# Nanobody design against a bifunctional adenosylcobalamin biosynthesis protein

Target, from Pseudomonadota: MTATLVLGGARSGKTGHALELARASGLTKFMIVTAPALDRSMASRIARHRAERENDTWTVFEEETDIARLLRRIARPDRVVVIDCLTLWLSNLFFQDRDLSHEAEQLAAALAEAEGQIVAISNEIGLGVSPPTQLGNDFRDAQGLINQRIARACTQVVFVAAGLPLKLK

Starting nanobody, numbered sequentially along its chain: QVQLVESGGGLVQAGGSLRLSCAASGFTLVDAISAWYRQAPGKEREWVAAIAMYGSSTKYADSVKGRFTISRDNAKNTVYLQMNSLKPEDTAVYYCYVMFDGDYWGQGTQVTVSA

All structures and outcomes here are computed predictions, not measurements.

## Step 1

What follows from changing the binder's CDR2 with G to F at position 55 and S to A at position 56?

Result: The modelled interface is about as good, so the starting sequence remains the working design. F55 gains packing against target A35, P36, E64 and N92, but binder Y97 loses target T133, perhaps offsetting this.

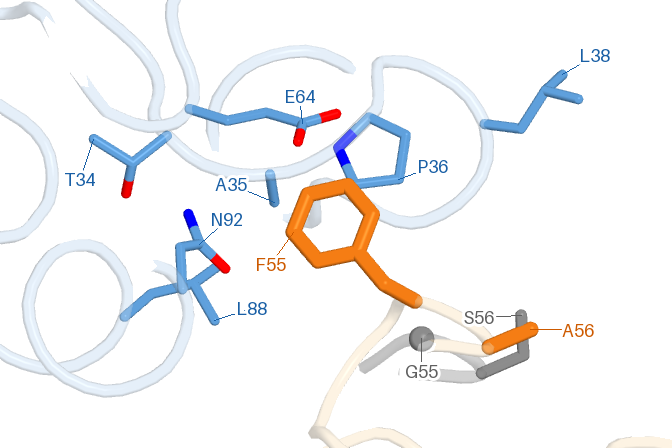
Substitutions at 55 and 56 near target P36, E64 and N92, with old side chains gray, new ones orange and target residues blue. The close-ups each come from a single predicted structure, whose polar contacts are dashed; only those that persist from model to model count as bonds in the text.

## Step 2

How do A to M at position 52 and T to F at position 58 fare?

Result: The variant is expected to be a weaker binder and is dropped. It has no reliable placement. Binder A52 lies against target F95, where methionine may not fit.

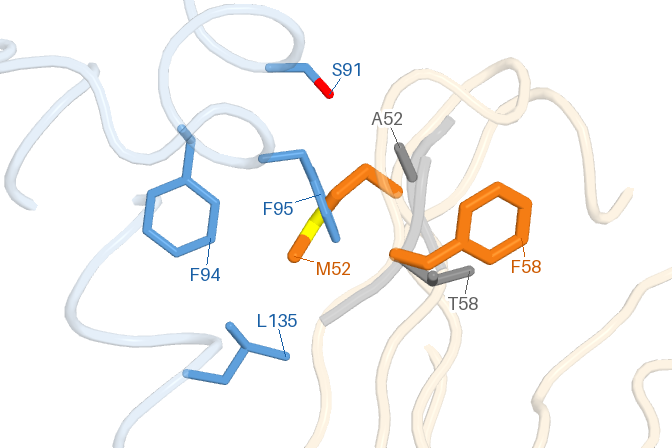
Substitutions at 52 and 58, overlaid on the earlier pose near target F94 and F95.

## Step 3

What about Y to G at position 54 with M to L at position 99?

Result: The modelled interface improves, making this the working design. G54 gives up tyrosine's packing on target P36 and L88, while binder M53 gains target T87 and S91, including a backbone hydrogen bond to S91. Removing the ring may let CDR2 settle closer. In CDR3, L99 keeps methionine's hydrophobic contacts with target G136 and F139.

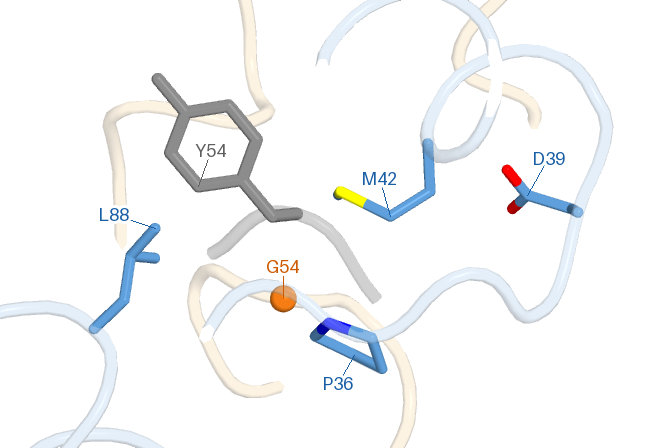
Y to G at position 54, near target P36 and L88.

## Step 4

Consider D to T at position 31, A to L at position 52, G to V at position 54 and D to G at position 103. What happens?

Result: The modelled interface deteriorates sharply, leaving the pose uncertain and the set rejected. Losing binder D31's salt bridge to target R45 could matter, as could crowding at 52 and 54.

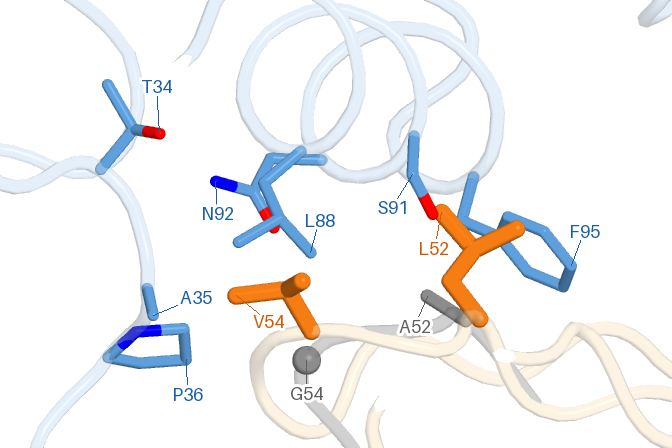
Substitutions at 52 and 54, overlaid on the earlier pose near target P36, L88 and F95.

## Step 5

How does CDR3 respond to Y to L at position 97 and L to D at position 99?

Result: Weaker binding is predicted, with no dependable pose, and neither is kept. Leucine cannot make Y97's hydrogen bond to target T133, and aspartate would bring charge against hydrophobic target F139.

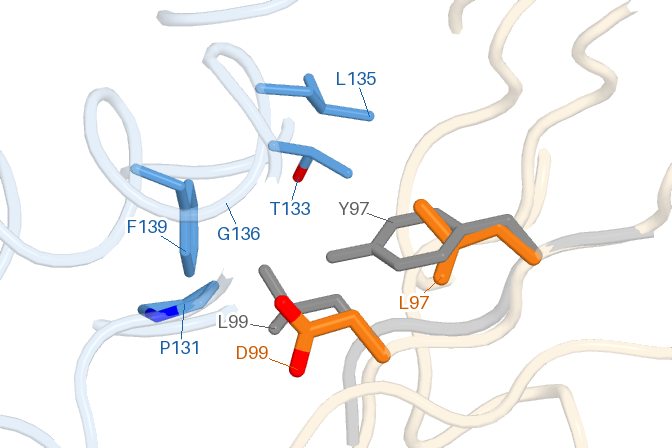
Substitutions at 97 and 99, overlaid on the earlier pose near target T133 and F139.

## Step 6

What comes of A to P at position 50 and K to Q at position 59?

Result: The pair is expected to bind much more weakly and is discarded. Its placement is unresolved. Both original residues contact target F95; proline may distort the strand, and glutamine cannot preserve K59's salt bridge to target D97.

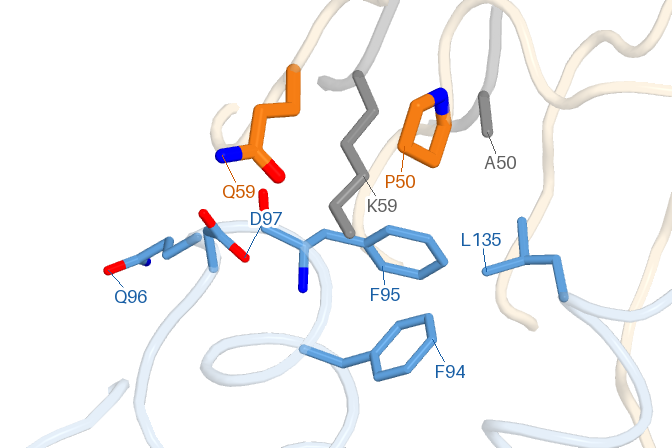
Substitutions at 50 and 59 near target F95 and D97.

## Step 7

What is the effect of S to T at position 56 and D to F at position 103?

Result: This is expected to be a stronger binder and becomes the working design. F103 extends aspartate's contacts with target P131 and P132 to V129 and S130. Aromatic rings stack well on prolines, a plausible explanation, especially as T56 loses serine's contacts with target P36 and L38.

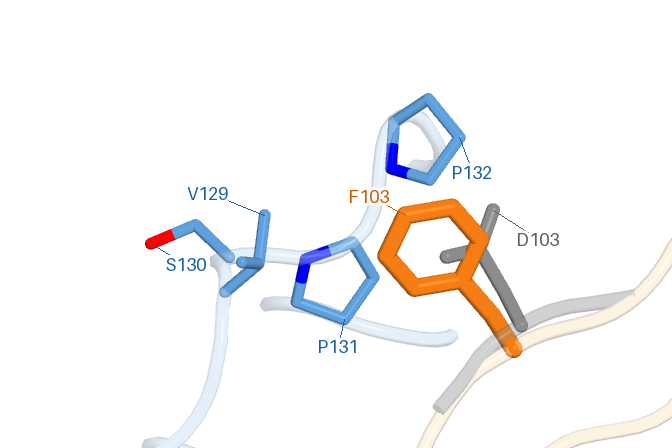
D to F at position 103, beside target V129 through P132.

## Step 8

How do V to S at position 30, D to E at position 31, M to I at position 53 and G to A at position 54 perform?

Result: Predicted binding falls steeply, without a credible pose, so none is retained. Branched isoleucine may fit poorly where binder M53 nestles among target T87, L88, S91 and F139.

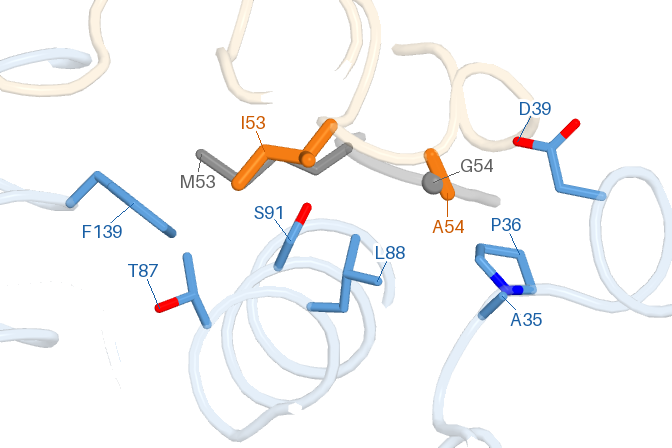
Substitutions at 53 and 54 near target T87, L88 and S91.

## Step 9

Take T to D at position 28, S to N at position 34, S to Y at position 57 and F to Y at position 100. What changes?

Result: The modelled interface improves, and all four enter the working design. Where serine only grazed the target, Y57 spreads over E64, T65, N92, F95 and Q96, a mixed surface suited to a ring with a polar tip. Binder T56 now hydrogen-bonds to target E64, and Y100 meets target A10. D28 and N34 make little or no contact, though no substitution is tested alone.

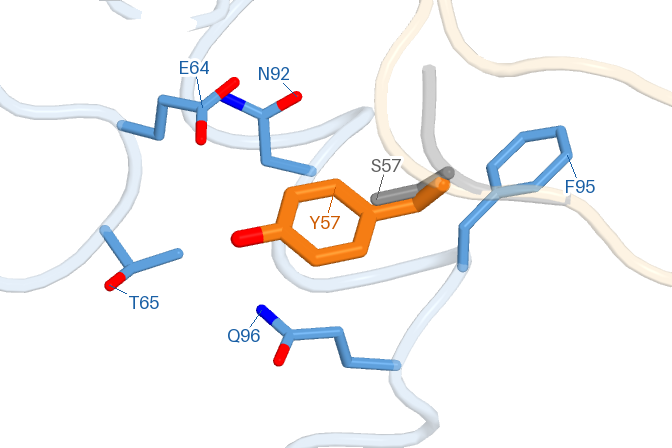
S to Y at position 57, near target E64, N92 and F95.

## Step 10

What results from G to W at position 55, T to K at position 56, Y to N at position 57 and Y to N at position 97?

Result: A much weaker binder is expected, its pose undetermined, and the working design stands. Asparagine is probably too short to replace either tyrosine, at target F95 or T133.

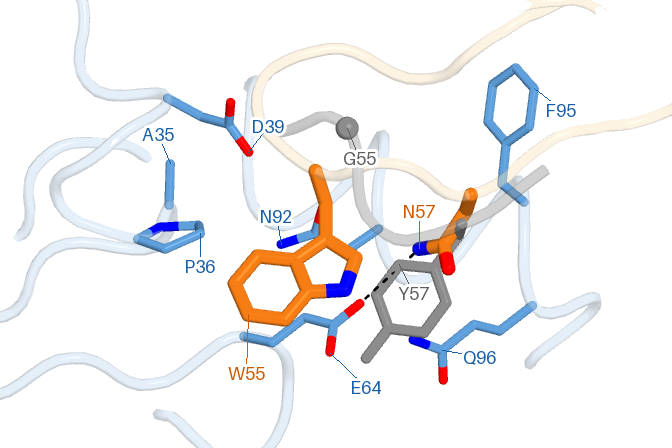
Substitutions at 55 and 57 near target P36, E64 and F95.

## Step 11

In CDR1, what do L to V at position 29 and D to I at position 31 do?

Result: Predicted binding is essentially unchanged, and the pair is not adopted. Neither position now touches the target consistently, before or after substitution, which may explain the tolerance.

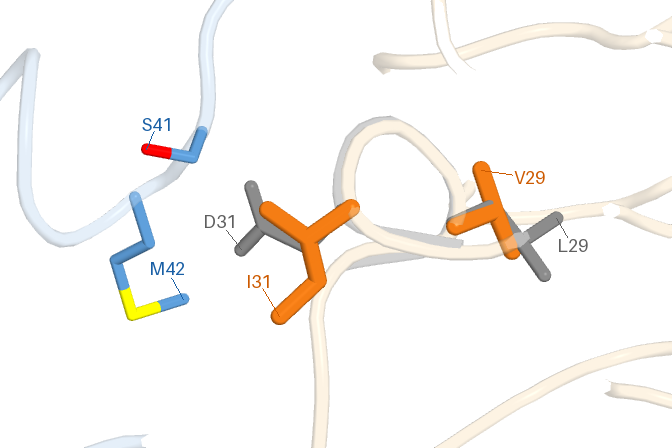
Substitutions at 29 and 31 near target S41 and M42.

## Step 12

How does the design take G to S at position 54 with Y to M at position 57?

Result: The modelled interface deteriorates greatly, and both are rejected. S54 gains a hydrogen bond to target N92, but M57 misses target T65, and binder I33 and A52 lose target S91. One added bond apparently cannot offset looser packing.

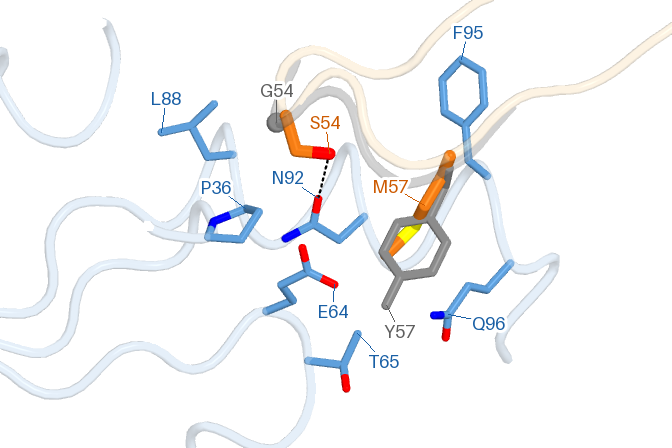
Substitutions at 54 and 57 near target T65, N92 and F95.

## Step 13

What happens with I to F at position 51 and G to A at position 55?

Result: The variant is set aside as a far weaker predicted binder with no trustworthy pose. Both original residues have little or no target contact, so contacts do not explain this.

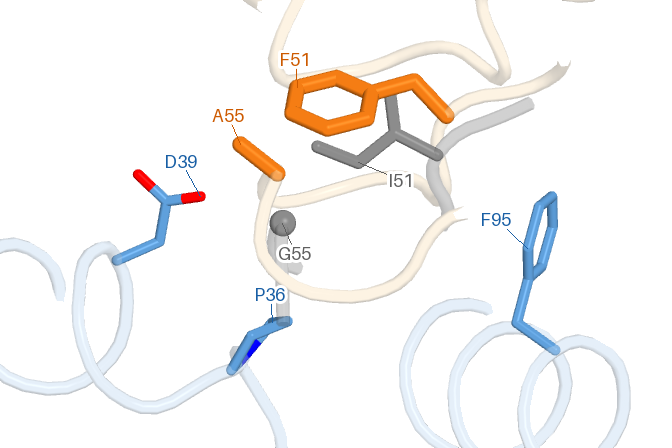
Substitutions at 51 and 55 near target P36, D39 and F95.

## Step 14

What do I to H at position 33, T to I at position 56, T to S at position 58 and Y to F at position 97 produce?

Result: The modelled interface deteriorates severely, its geometry is unclear, and nothing carries forward. Hydroxyls that bonded to target E64 and T133 disappear, and polar histidine may suit target F95 and F139 less than isoleucine does.

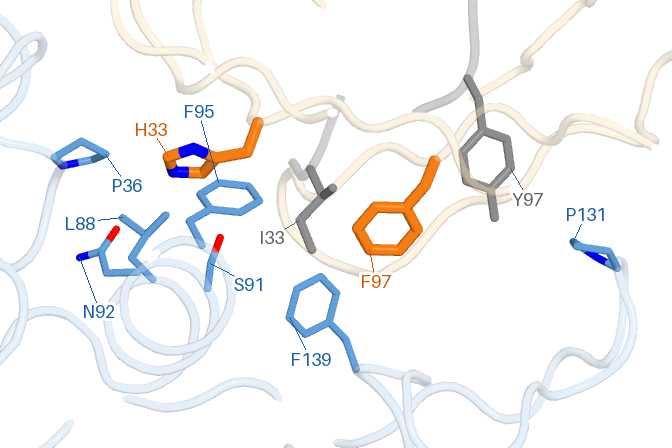
Substitutions at 33 and 97 near target F95, P131 and F139.

## Step 15

Where do Y to I at position 57, Y to R at position 97, L to I at position 99 and D to N at position 101 lead?

Result: Much weaker binding is expected, with no settled pose, so these are dropped. All four positions contact the target, including binder D101, which hydrogen-bonds to target A10's backbone, so the cause cannot be singled out.

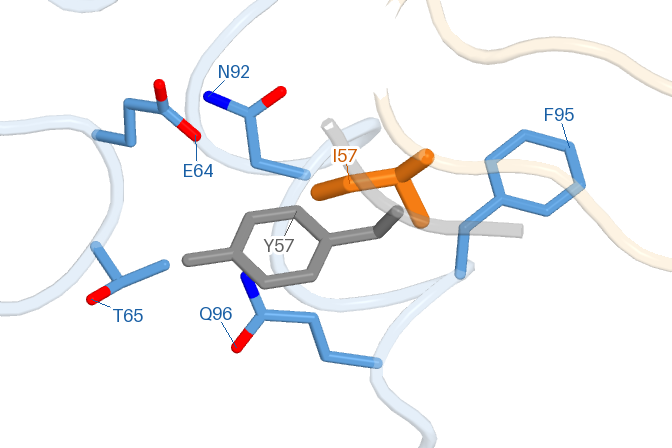
Y to I at position 57, near target E64, N92 and F95.

## Step 16

How do G to Q at position 54 and Y to D at position 57 compare?

Result: The modelled interface is far poorer, the placement doubtful, and the working design stays. Aspartate removes the ring and may repel target E64, while glutamine could crowd target P36 and L88.

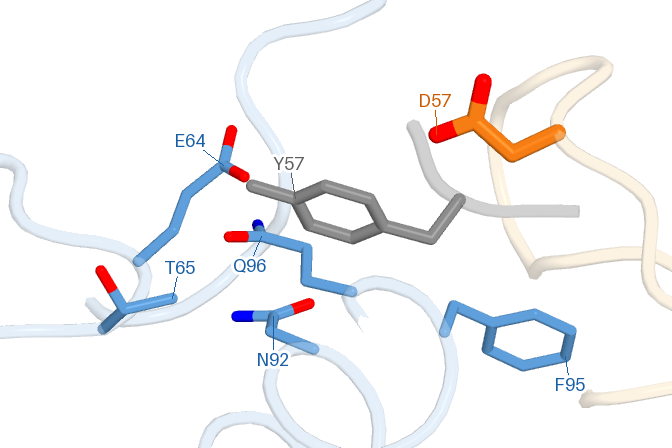
Y to D at position 57, near target E64 and F95.

## Step 17

What follows from G to F at position 54 and T to Y at position 56?

Result: This is expected to be a weaker binder and is not kept. F54 packs against target A35, P36, M42 and L88, but Y56 trades threonine's bond to target E64 for contact with L38. Although binder Y57 takes up an E64 hydrogen bond, I33 and A52 lose target S91, suggesting that bulk displaces CDR2.

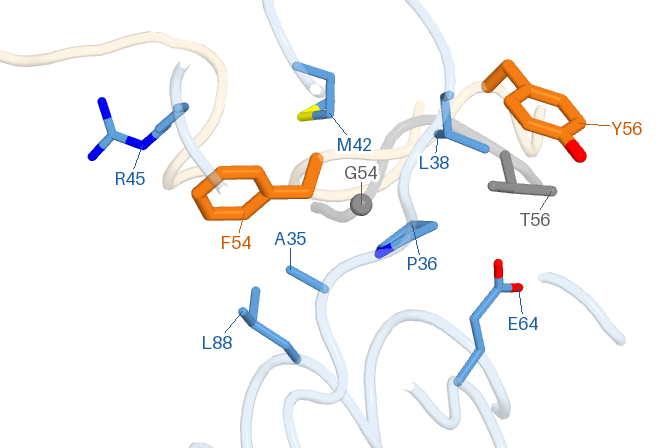
Substitutions at 54 and 56 near target P36, L38 and E64.

## What this target wants from a binder

The best design combines steps 3, 7 and 9. It is expected to be a much stronger binder than the start, with moderate confidence in its modelled interface.

Final sequence: QVQLVESGGGLVQAGGSLRLSCAASGFDLVDAINAWYRQAPGKEREWVAAIAMGGTYTKYADSVKGRFTISRDNAKNTVYLQMNSLKPEDTAVYYCYVLYDGFYWGQGTQVTVSA

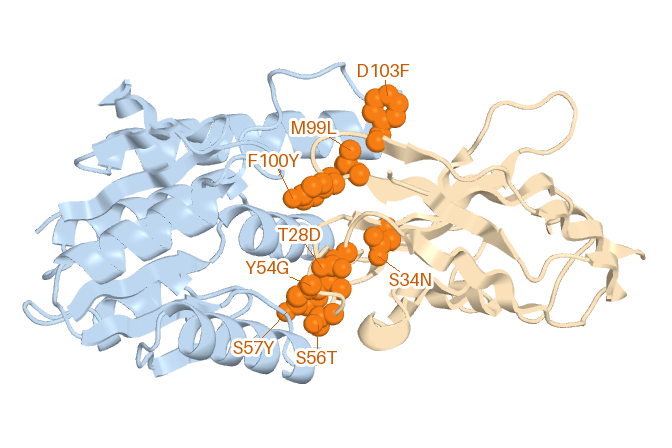
The final complex, with target pale blue, binder pale orange and side chains changed from the start as orange spheres.

The predictions favor nonpolar packing around target S91, F95 and F139, supplied by binder I33, small A50 and A52, flexible M53 and L99. They favor aromatic rings at binder 57, beside target N92 and F95, and at 103, against target P131 and P132. The polar anchors are binder T56 to target E64, K59 to D97, Y97 to T133 and D101 to A10's backbone.

They disfavor enlarging binder A52 or G54, replacing Y57 or Y97, and putting charge at 99. Since every substitution came with others, these preferences remain inferences.